The target is peptidyl-tRNA hydrolase from an unclassified Klosneuvirinae virus.

Target sequence: METKKEDNIVMYIILNSDLSMTKGKCVSQACHVVQLITEKILRSGYESDHIPEEYIIYKKWSLCPTKIVLKATTEQLIRLSKMDGASEMIDDGQTQVHPDSLTCVGFAPSNKLYDIMKDFKLL

Starting antibody Fv, numbered sequentially along each chain: VH: EVKLLESGPGLVAPSESLSITCTISGFSLTKYGVSWIRQPPGKGLEWLGVIRKDGKKFFNSLFKSRLSITRDNSKSQVFLEMDSLQTDDTAMYYCAKTAEFDLLNYWGQGTSVTVSS VL: EIVMTQSPKFMSTSIGDRVNITCKATQNVYGFVTWYQQKPGQSPQALIFLANTRVTGVPARFTGSGSGTDFTLTINNVKSEDLADYFCLQALEDSQTFGSGTKLEIK

Predicted starting complex, target first:
């Protein structure tokens, strides 16, 4: 079955389930990674001589900006953080977590990540 | 200072080929692309195509089969080739610097091409 | 192919007036619209990109707005030097297309 790619564009955000983070900390870490993703996409537009594909996908996604929030172990997050399009949040340990903890990984909006992400649990 | 200058043949016979050279200064072809646009007399603008800084090329779907865009980065030159010209290809031909978000922020003065026997 | 339809084709206005020039796309272009001005005998100059972002050096009286399929170039406090043809361009697709143009005349 052909799915409409624009209809399935989502931003995946994955939080570290091995860390003892309150709901508030999880929310703040997710917001940081969304900011990092957005800044990276906007910068790519200004550093190019065209409209980058990820910028176009971002603008299409912005009409209905669906985010899916998942959880993963530290080891899984490290693997995810090495994938193309990943942005990672490393906390300096000011609250609740150890210094330099990988708290969150997020991905630019995409319709190509479902097969990877379907095996992770919702937060 | 950014400048672009088109140089072409002026007059071309029907069914012949057109070759136009865009000579640039003030920016590097490794940093910005160059687009080609034409304007038939008394009419609007027609986007023809672009060569990006990475060398990828894109063309107006209506003209794609007849167009070729190439460049020589060391000479700061971009070349437009168009095959099988007809009288309705008579136009002013422009090159333009292509910047962020496909912005055409600097244009040449244009070169007039007349297709007539 | 995305067609960009401009209106009006011709407009006559007075100095100091507010002018709206519209551009309608046959499908959503996600704000990837650029506006150009071409004064008589000159090459086009860019005014607005990303639908509403003014190019450096363009007077504040030029503004862009719109989304989806509908875009507007507004000229506030028209001046004599604004006599020109105005064109929109969609840059969403690999094959970009200009609108048909609007000729602005000053009474």
């Amino acid at each position: 079955m052909e799915t409409k790619k624009e209809d399935n564009i989502v931003m995946y955000i994955i939080l570290n389930s091995d860390l003892s983070m309150t709901k508030g900390k999880c929310v703040s870490q997710a917001c940081h990674v969304v900011q990092l993703i957005t800044e990276k996409i906007l910068r790519s537009g200004y550093e190019s001589d065209h409209i980058p594909e990820e910028y176009i996908i971002y603008k299409k996604w912005s009409l209905c900006p669906t985010k899916i929030v998942l959880k993963a172990t530290t080891e899984q997050l490290i693997r995810l953080s090495k994938m193309d399009g990943a942005s990672e949040m490393i906390d300096d340990g000011q609250t609740q977590v150890h210094p330099d903890s990988l708290t969150c990984v997020g991905f630019a909006p995409s319709n190509k990540l479902y097969d990877i992400m379907k095996d992770f649990k919702l937060l | 200072e950014v400048k672009l200058l088109e140089s072409g043949p002026g007059l071309v016979a029907p069914s012949e080929s057109l070759s136009i050279t865009c000579t640039i200064s003030g920016f590097s072809l490794t940093k910005y692309g160059v687009s080609w646009i034409r304007q038939p007399p008394g009419k609007g603008l027609e986007w023809l195509g672009v060569i990006r800084k990475d060398g990828k090329k894109f063309f107006n779907s209506l003209f794609k089969s007849r167009l070729s865009i190439t460049r020589d980065n060391s000479k700061s030159q971009v070349f437009l080739e168009m095959d099988s010209l007809q009288t309705d290809d008579t136009a002013m031909y422009y090159c333009a610097k292509t910047a962020e978000f496909d912005l055409l922020n600097y244009w040449g003065q244009g070169t007039s091409v007349t297709v007539s026997s | 192919e995305i067609v960009m339809t401009q209106s009006p084709k011709f407009m006559s206005t007075s100095i100091g007036d507010r002018v709206n020039i519209t551009c309608k796309a046959t499908q959503n272009v996600y704000g990837f619209v650029t506006w150009y001005q071409q004064k008589p005998g000159q090459s086009p100059q860019a005014l607005i990109f990303l639908a509403n972002t003014r190019v450096t050096g363009v007077p504040a009286r030029f503004t862009g707005s719109g989304s989806g399929t509908d875009f507007t170039l507004t000229i506030n406090n028209v001046k004599s030097e604004d006599l020109a043809d105005y064109f929109c361009l969609q840059a969403l697709e690999d094959s970009q297309t200009f609108g048909s143009g609007t000729k602005l005349e000053i009474k």

All structures and binding effects here are computed estimates that only experiments could confirm.

Trial 1 changes light-chain residue 32: L:F32Y. The predicted hold on the target is much looser. (H: and L: mark the binder's heavy and light chains; unprefixed residues are the target's.) In CDR-L1, L:F32 packs against I51, Y55, I56 and K59. Tyrosine adds only a hydroxyl, which may be awkward on this largely nonpolar patch, but the variant cannot be placed reliably, so the cause is uncertain.

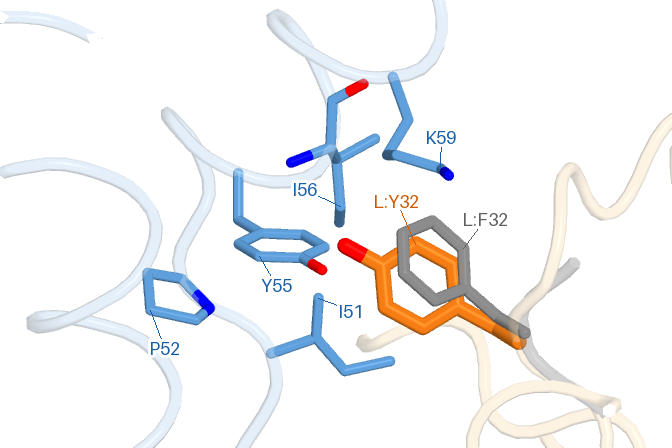
L:F32Y, overlaid on the earlier pose near I51, Y55, I56 and K59, with the old side chain gray, the new one orange and target residues blue. Throughout, dashed lines are the polar contacts of just the one model drawn; the text counts only contacts that most of the models share.

In trial 2, H:Y32K is predicted to improve binding. The CDR-H1 tyrosine only grazes D49, whereas lysine hydrogen-bonds to the backbone of S48. A long, flexible donor seems suited to reaching this target loop. The variant becomes the running best.

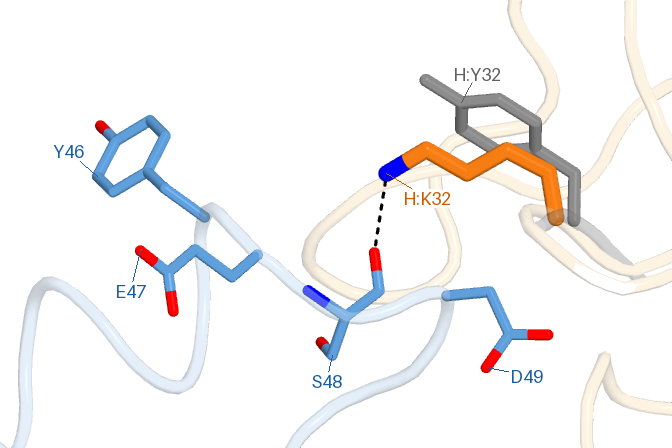
H:Y32K beside S48 and D49.

Trial 3 tries H:F101V, and modelled binding drops sharply. In CDR-H3, H:F101 packs against G45, Y46, I51 and Y55 while its backbone hydrogen-bonds to that of H50. Valine keeps the bond but loses G45 and Y46, suggesting it is too short to span the site.

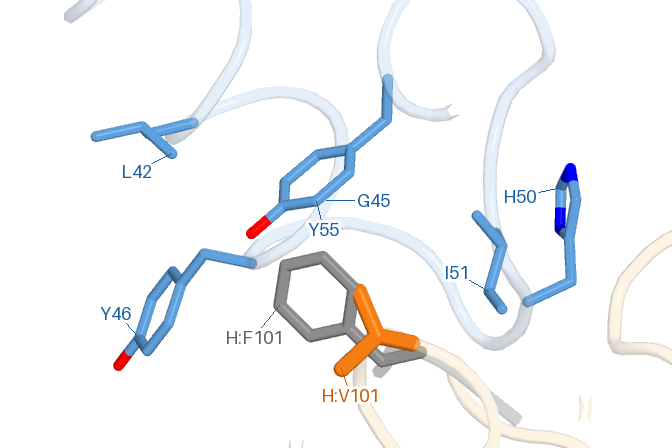
H:F101V among G45, Y46, H50, I51 and Y55.

Trial 4 makes a double change, H:E100Y with H:D102N. The predicted hold is tighter. H:Y100 keeps the glutamate's packing on Y46 and its backbone bond with S48. H:N102 stays against H50 but gives up a hydrogen bond to the I51 backbone. These contacts do not explain the gain, and neither mutation can take the credit alone. Both join the running best.

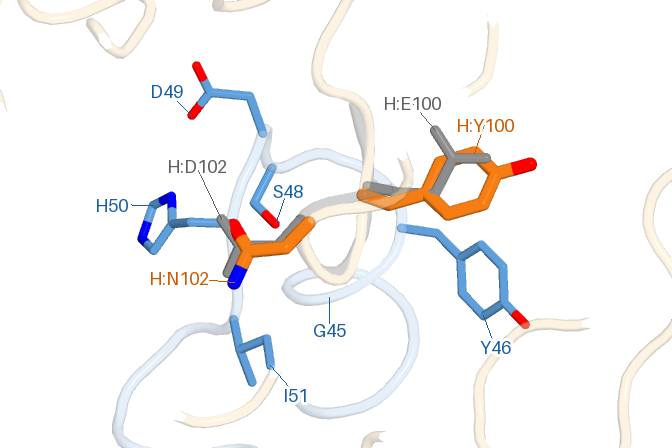
H:E100Y and H:D102N near Y46, S48, H50 and I51.

In trial 5, L:F32Y with L:L92V is expected to impair binding. This time L:Y32 keeps the phenylalanine's contacts and adds a hydrogen bond to the Y55 backbone. In CDR-L3, however, the leucine's packing on I56 gives way to valine's glancing contact with I51 and I56. Either mutation could be responsible; an added hydrogen bond does not guarantee a better design.

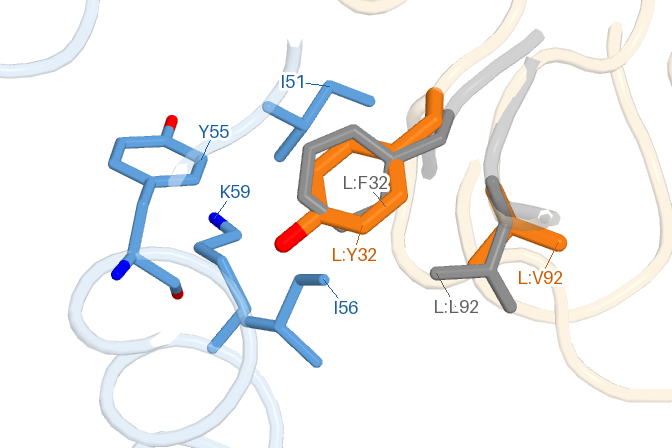
L:F32Y and L:L92V near I51, Y55, I56 and K59.

Trial 6 tries L:Y30I, and modelled binding holds steady. The CDR-L1 tyrosine lies against K60 and L63, while isoleucine lies against K59 and K60. Lysine's hydrocarbon stem can plausibly support either side chain. The running best keeps tyrosine.

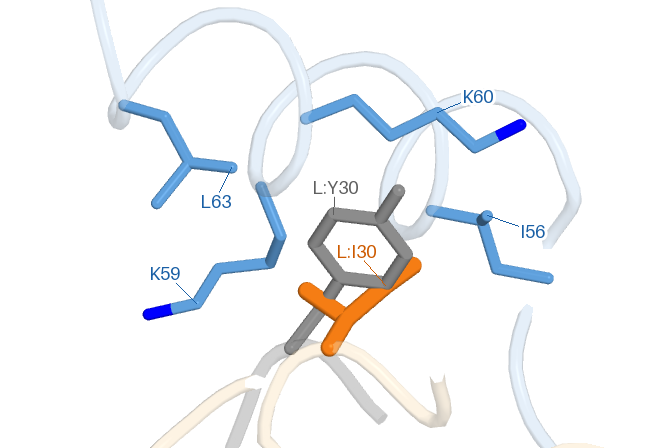
L:Y30I beside K59, K60 and L63.

The change in trial 7 is H:F101L, and the predicted hold is looser. Leucine retains I51, Y55 and the backbone bond with H50, but misses G45 and Y46. Framework residue L:F49 also loses its packing on Y46. Hydrophobicity alone apparently cannot replace the ring's reach.

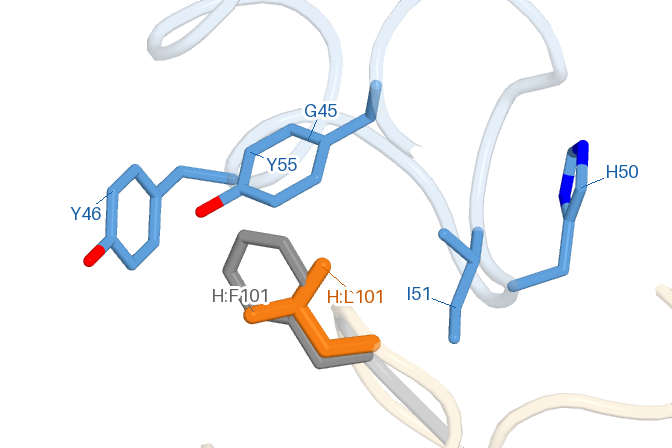
H:F101L among G45, Y46, H50, I51 and Y55.

In trial 8, H:K53Y with L:L92D is predicted to weaken binding. In CDR-H2, tyrosine preserves the lysine's packing and backbone bond with D49 but loses its hydrogen bond to the E47 backbone. It also removes a positive charge near acidic residues. L:D92 abandons I56 and finds no stable partner. Both losses are plausible causes, and this trial cannot separate them.

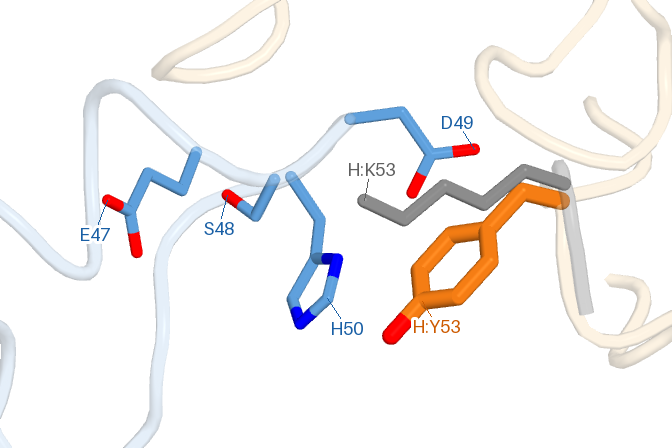
H:K53Y beside E47, S48, D49 and H50.

Trial 9 tries H:F101G, and computed binding falls steeply. With the side chain gone, only the backbone bond with H50 remains at this position. H:Y100 picks up G45 and H:N102 picks up I51, while L:F49 loses Y46. The neighbors seem unable to make up for the missing ring.

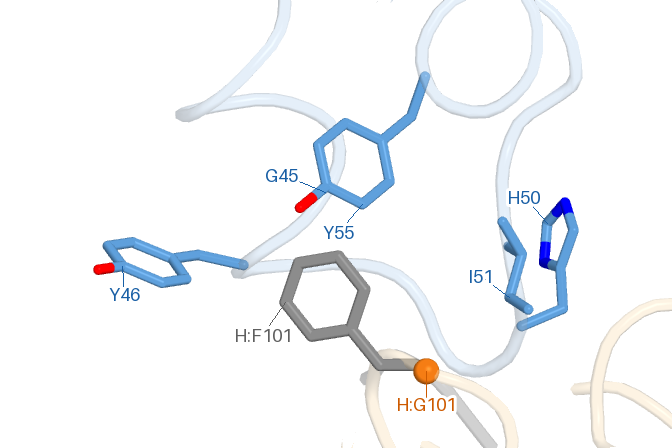
H:F101G among G45, Y46, H50, I51 and Y55.

The change in trial 10 is L:F32I, and the predicted hold is tighter. Isoleucine keeps I51 and Y55 but releases I56 and K59, and L:Y30 loses L63. Elsewhere, H:F101 gains L42, H:N102 gains I51, and L:L50 in CDR-L2 gains Y55. A smaller nonpolar side chain may let the surrounding loops settle closer. The running best now carries L:I32.

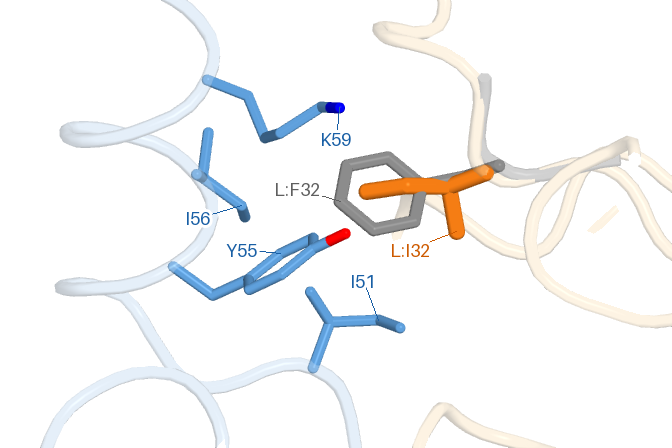
L:F32I beside I51, Y55, I56 and K59.

In trial 11, H:K32N is expected to make no real difference to binding. Asparagine loses the bond to the S48 backbone and merely brushes D49. This tempers our reading of trial 2: shedding the tyrosine may have mattered more than forming that bond. Lysine stays.

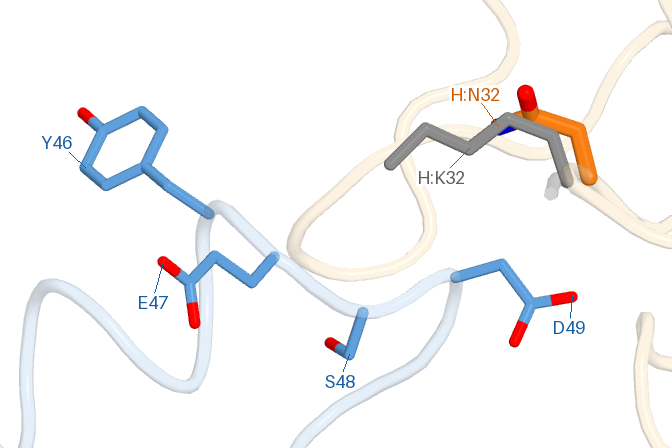
H:K32N beside S48 and D49.

Trial 12 tries H:Y100L with H:F101I, and modelled binding drops sharply. H:L100 preserves the tyrosine's contacts. H:I101 touches G45, I51 and Y55 but loses L42, Y46 and the backbone bond with H50. H:N102, L:F49 and L:L50 also lose packing, though L:Y30 regains L63. The earlier single mutations make H:F101I the likelier cause, without isolating it.

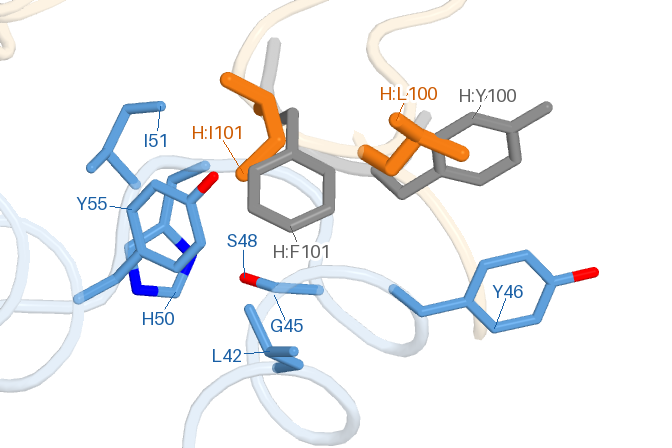
H:Y100L and H:F101I near L42, Y46, H50, I51 and Y55.

Trial 13 changes H:Y100E and H:N102D together, and the predicted hold is neither tighter nor looser. H:E100 keeps Y46 and S48, H:D102 restores the bond to the I51 backbone, and H:F101 adds packing on P52 and a backbone bond with G45. Since this undoes trial 4 at no clear cost, that earlier gain may depend on context, such as the residue at L:32. The running best is unchanged.

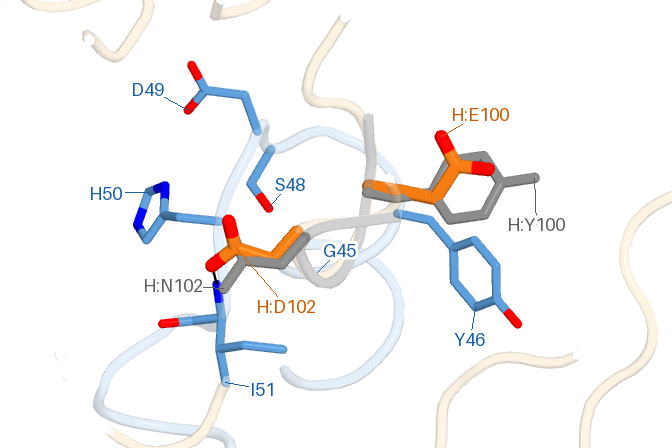
H:Y100E and H:N102D near Y46, S48, H50 and I51.

In trial 14, H:Y100W is predicted to leave binding about the same. Tryptophan, like tyrosine, packs on Y46 and keeps the backbone bond with S48. The larger ring finds no new partner, and tyrosine is retained.

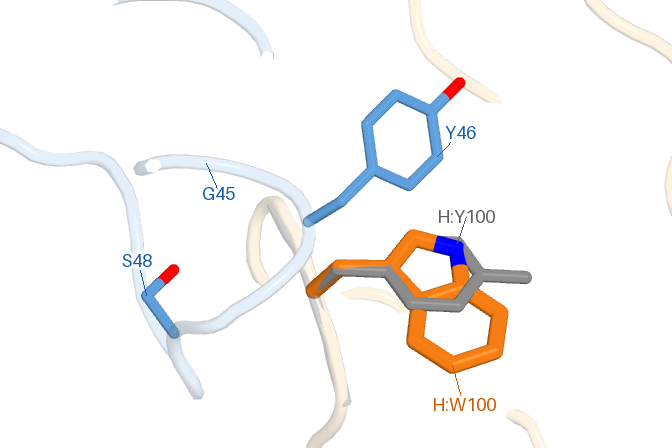
H:Y100W beside G45, Y46 and S48.

Trial 15 tries H:Y100D with L:Y30H, and predicted binding drops. H:D100 keeps Y46 and S48 and adds a bond to the E47 backbone, while L:H30 still packs on K59 and K60. Yet H:F101 loses L42 and trades its backbone bond with H50 for one with G45. A shift in CDR-H3 may be the cost, though we cannot assign it to either mutation.

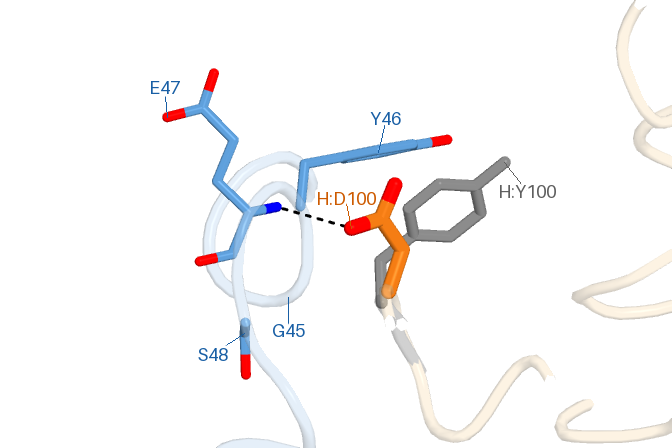
H:Y100D beside G45, Y46, E47 and S48.

The best design overall comes from trial 10 and carries H:Y32K, H:E100Y, H:D102N and L:F32I. It is predicted to bind far better than the starting antibody, with a confidently modelled interface.

Final sequence: VH: EVKLLESGPGLVAPSESLSITCTISGFSLTKKGVSWIRQPPGKGLEWLGVIRKDGKKFFNSLFKSRLSITRDNSKSQVFLEMDSLQTDDTAMYYCAKTAYFNLLNYWGQGTSVTVSS VL: EIVMTQSPKFMSTSIGDRVNITCKATQNVYGIVTWYQQKPGQSPQALIFLANTRVTGVPARFTGSGSGTDFTLTINNVKSEDLADYFCLQALEDSQTFGSGTKLEIK

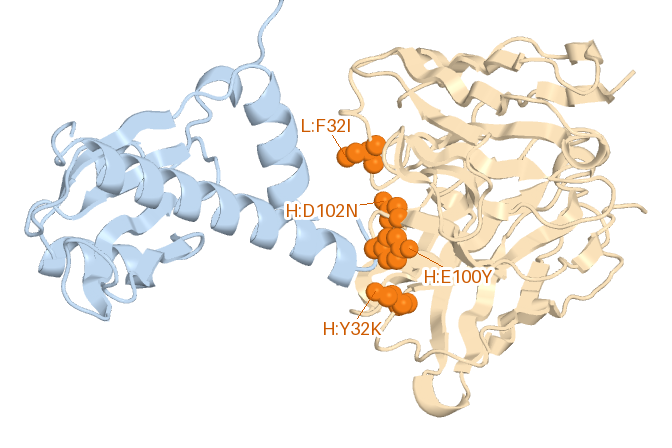
The final complex, with the target pale blue, the binder pale orange and side chains that differ from the start as orange spheres.

Above all, the predictions favor phenylalanine at H:101, spanning L42, G45, Y46, I51 and Y55; smaller aliphatic residues and glycine are best avoided there. Beside it, they favor compact, nonpolar isoleucine at L:32 over phenylalanine or tyrosine. The target's stretch from E47 to H50 is held by hydrogen bonds from H:K32, H:G33, H:K53 and the CDR-H3 backbone, with H:R52 packing on D49 and H50.

H:32 is predicted to do better with lysine than tyrosine, and asparagine appears to serve too. Keeping H:K53 and the leucine at L:92 against I56 is prudent, although both were changed only in pairs. H:100 and L:30 accept some variety, and H:102 can be asparagine or aspartate. Across these positions, the predictions favor keeping H:F101 well seated over adding hydrogen bonds for their own sake.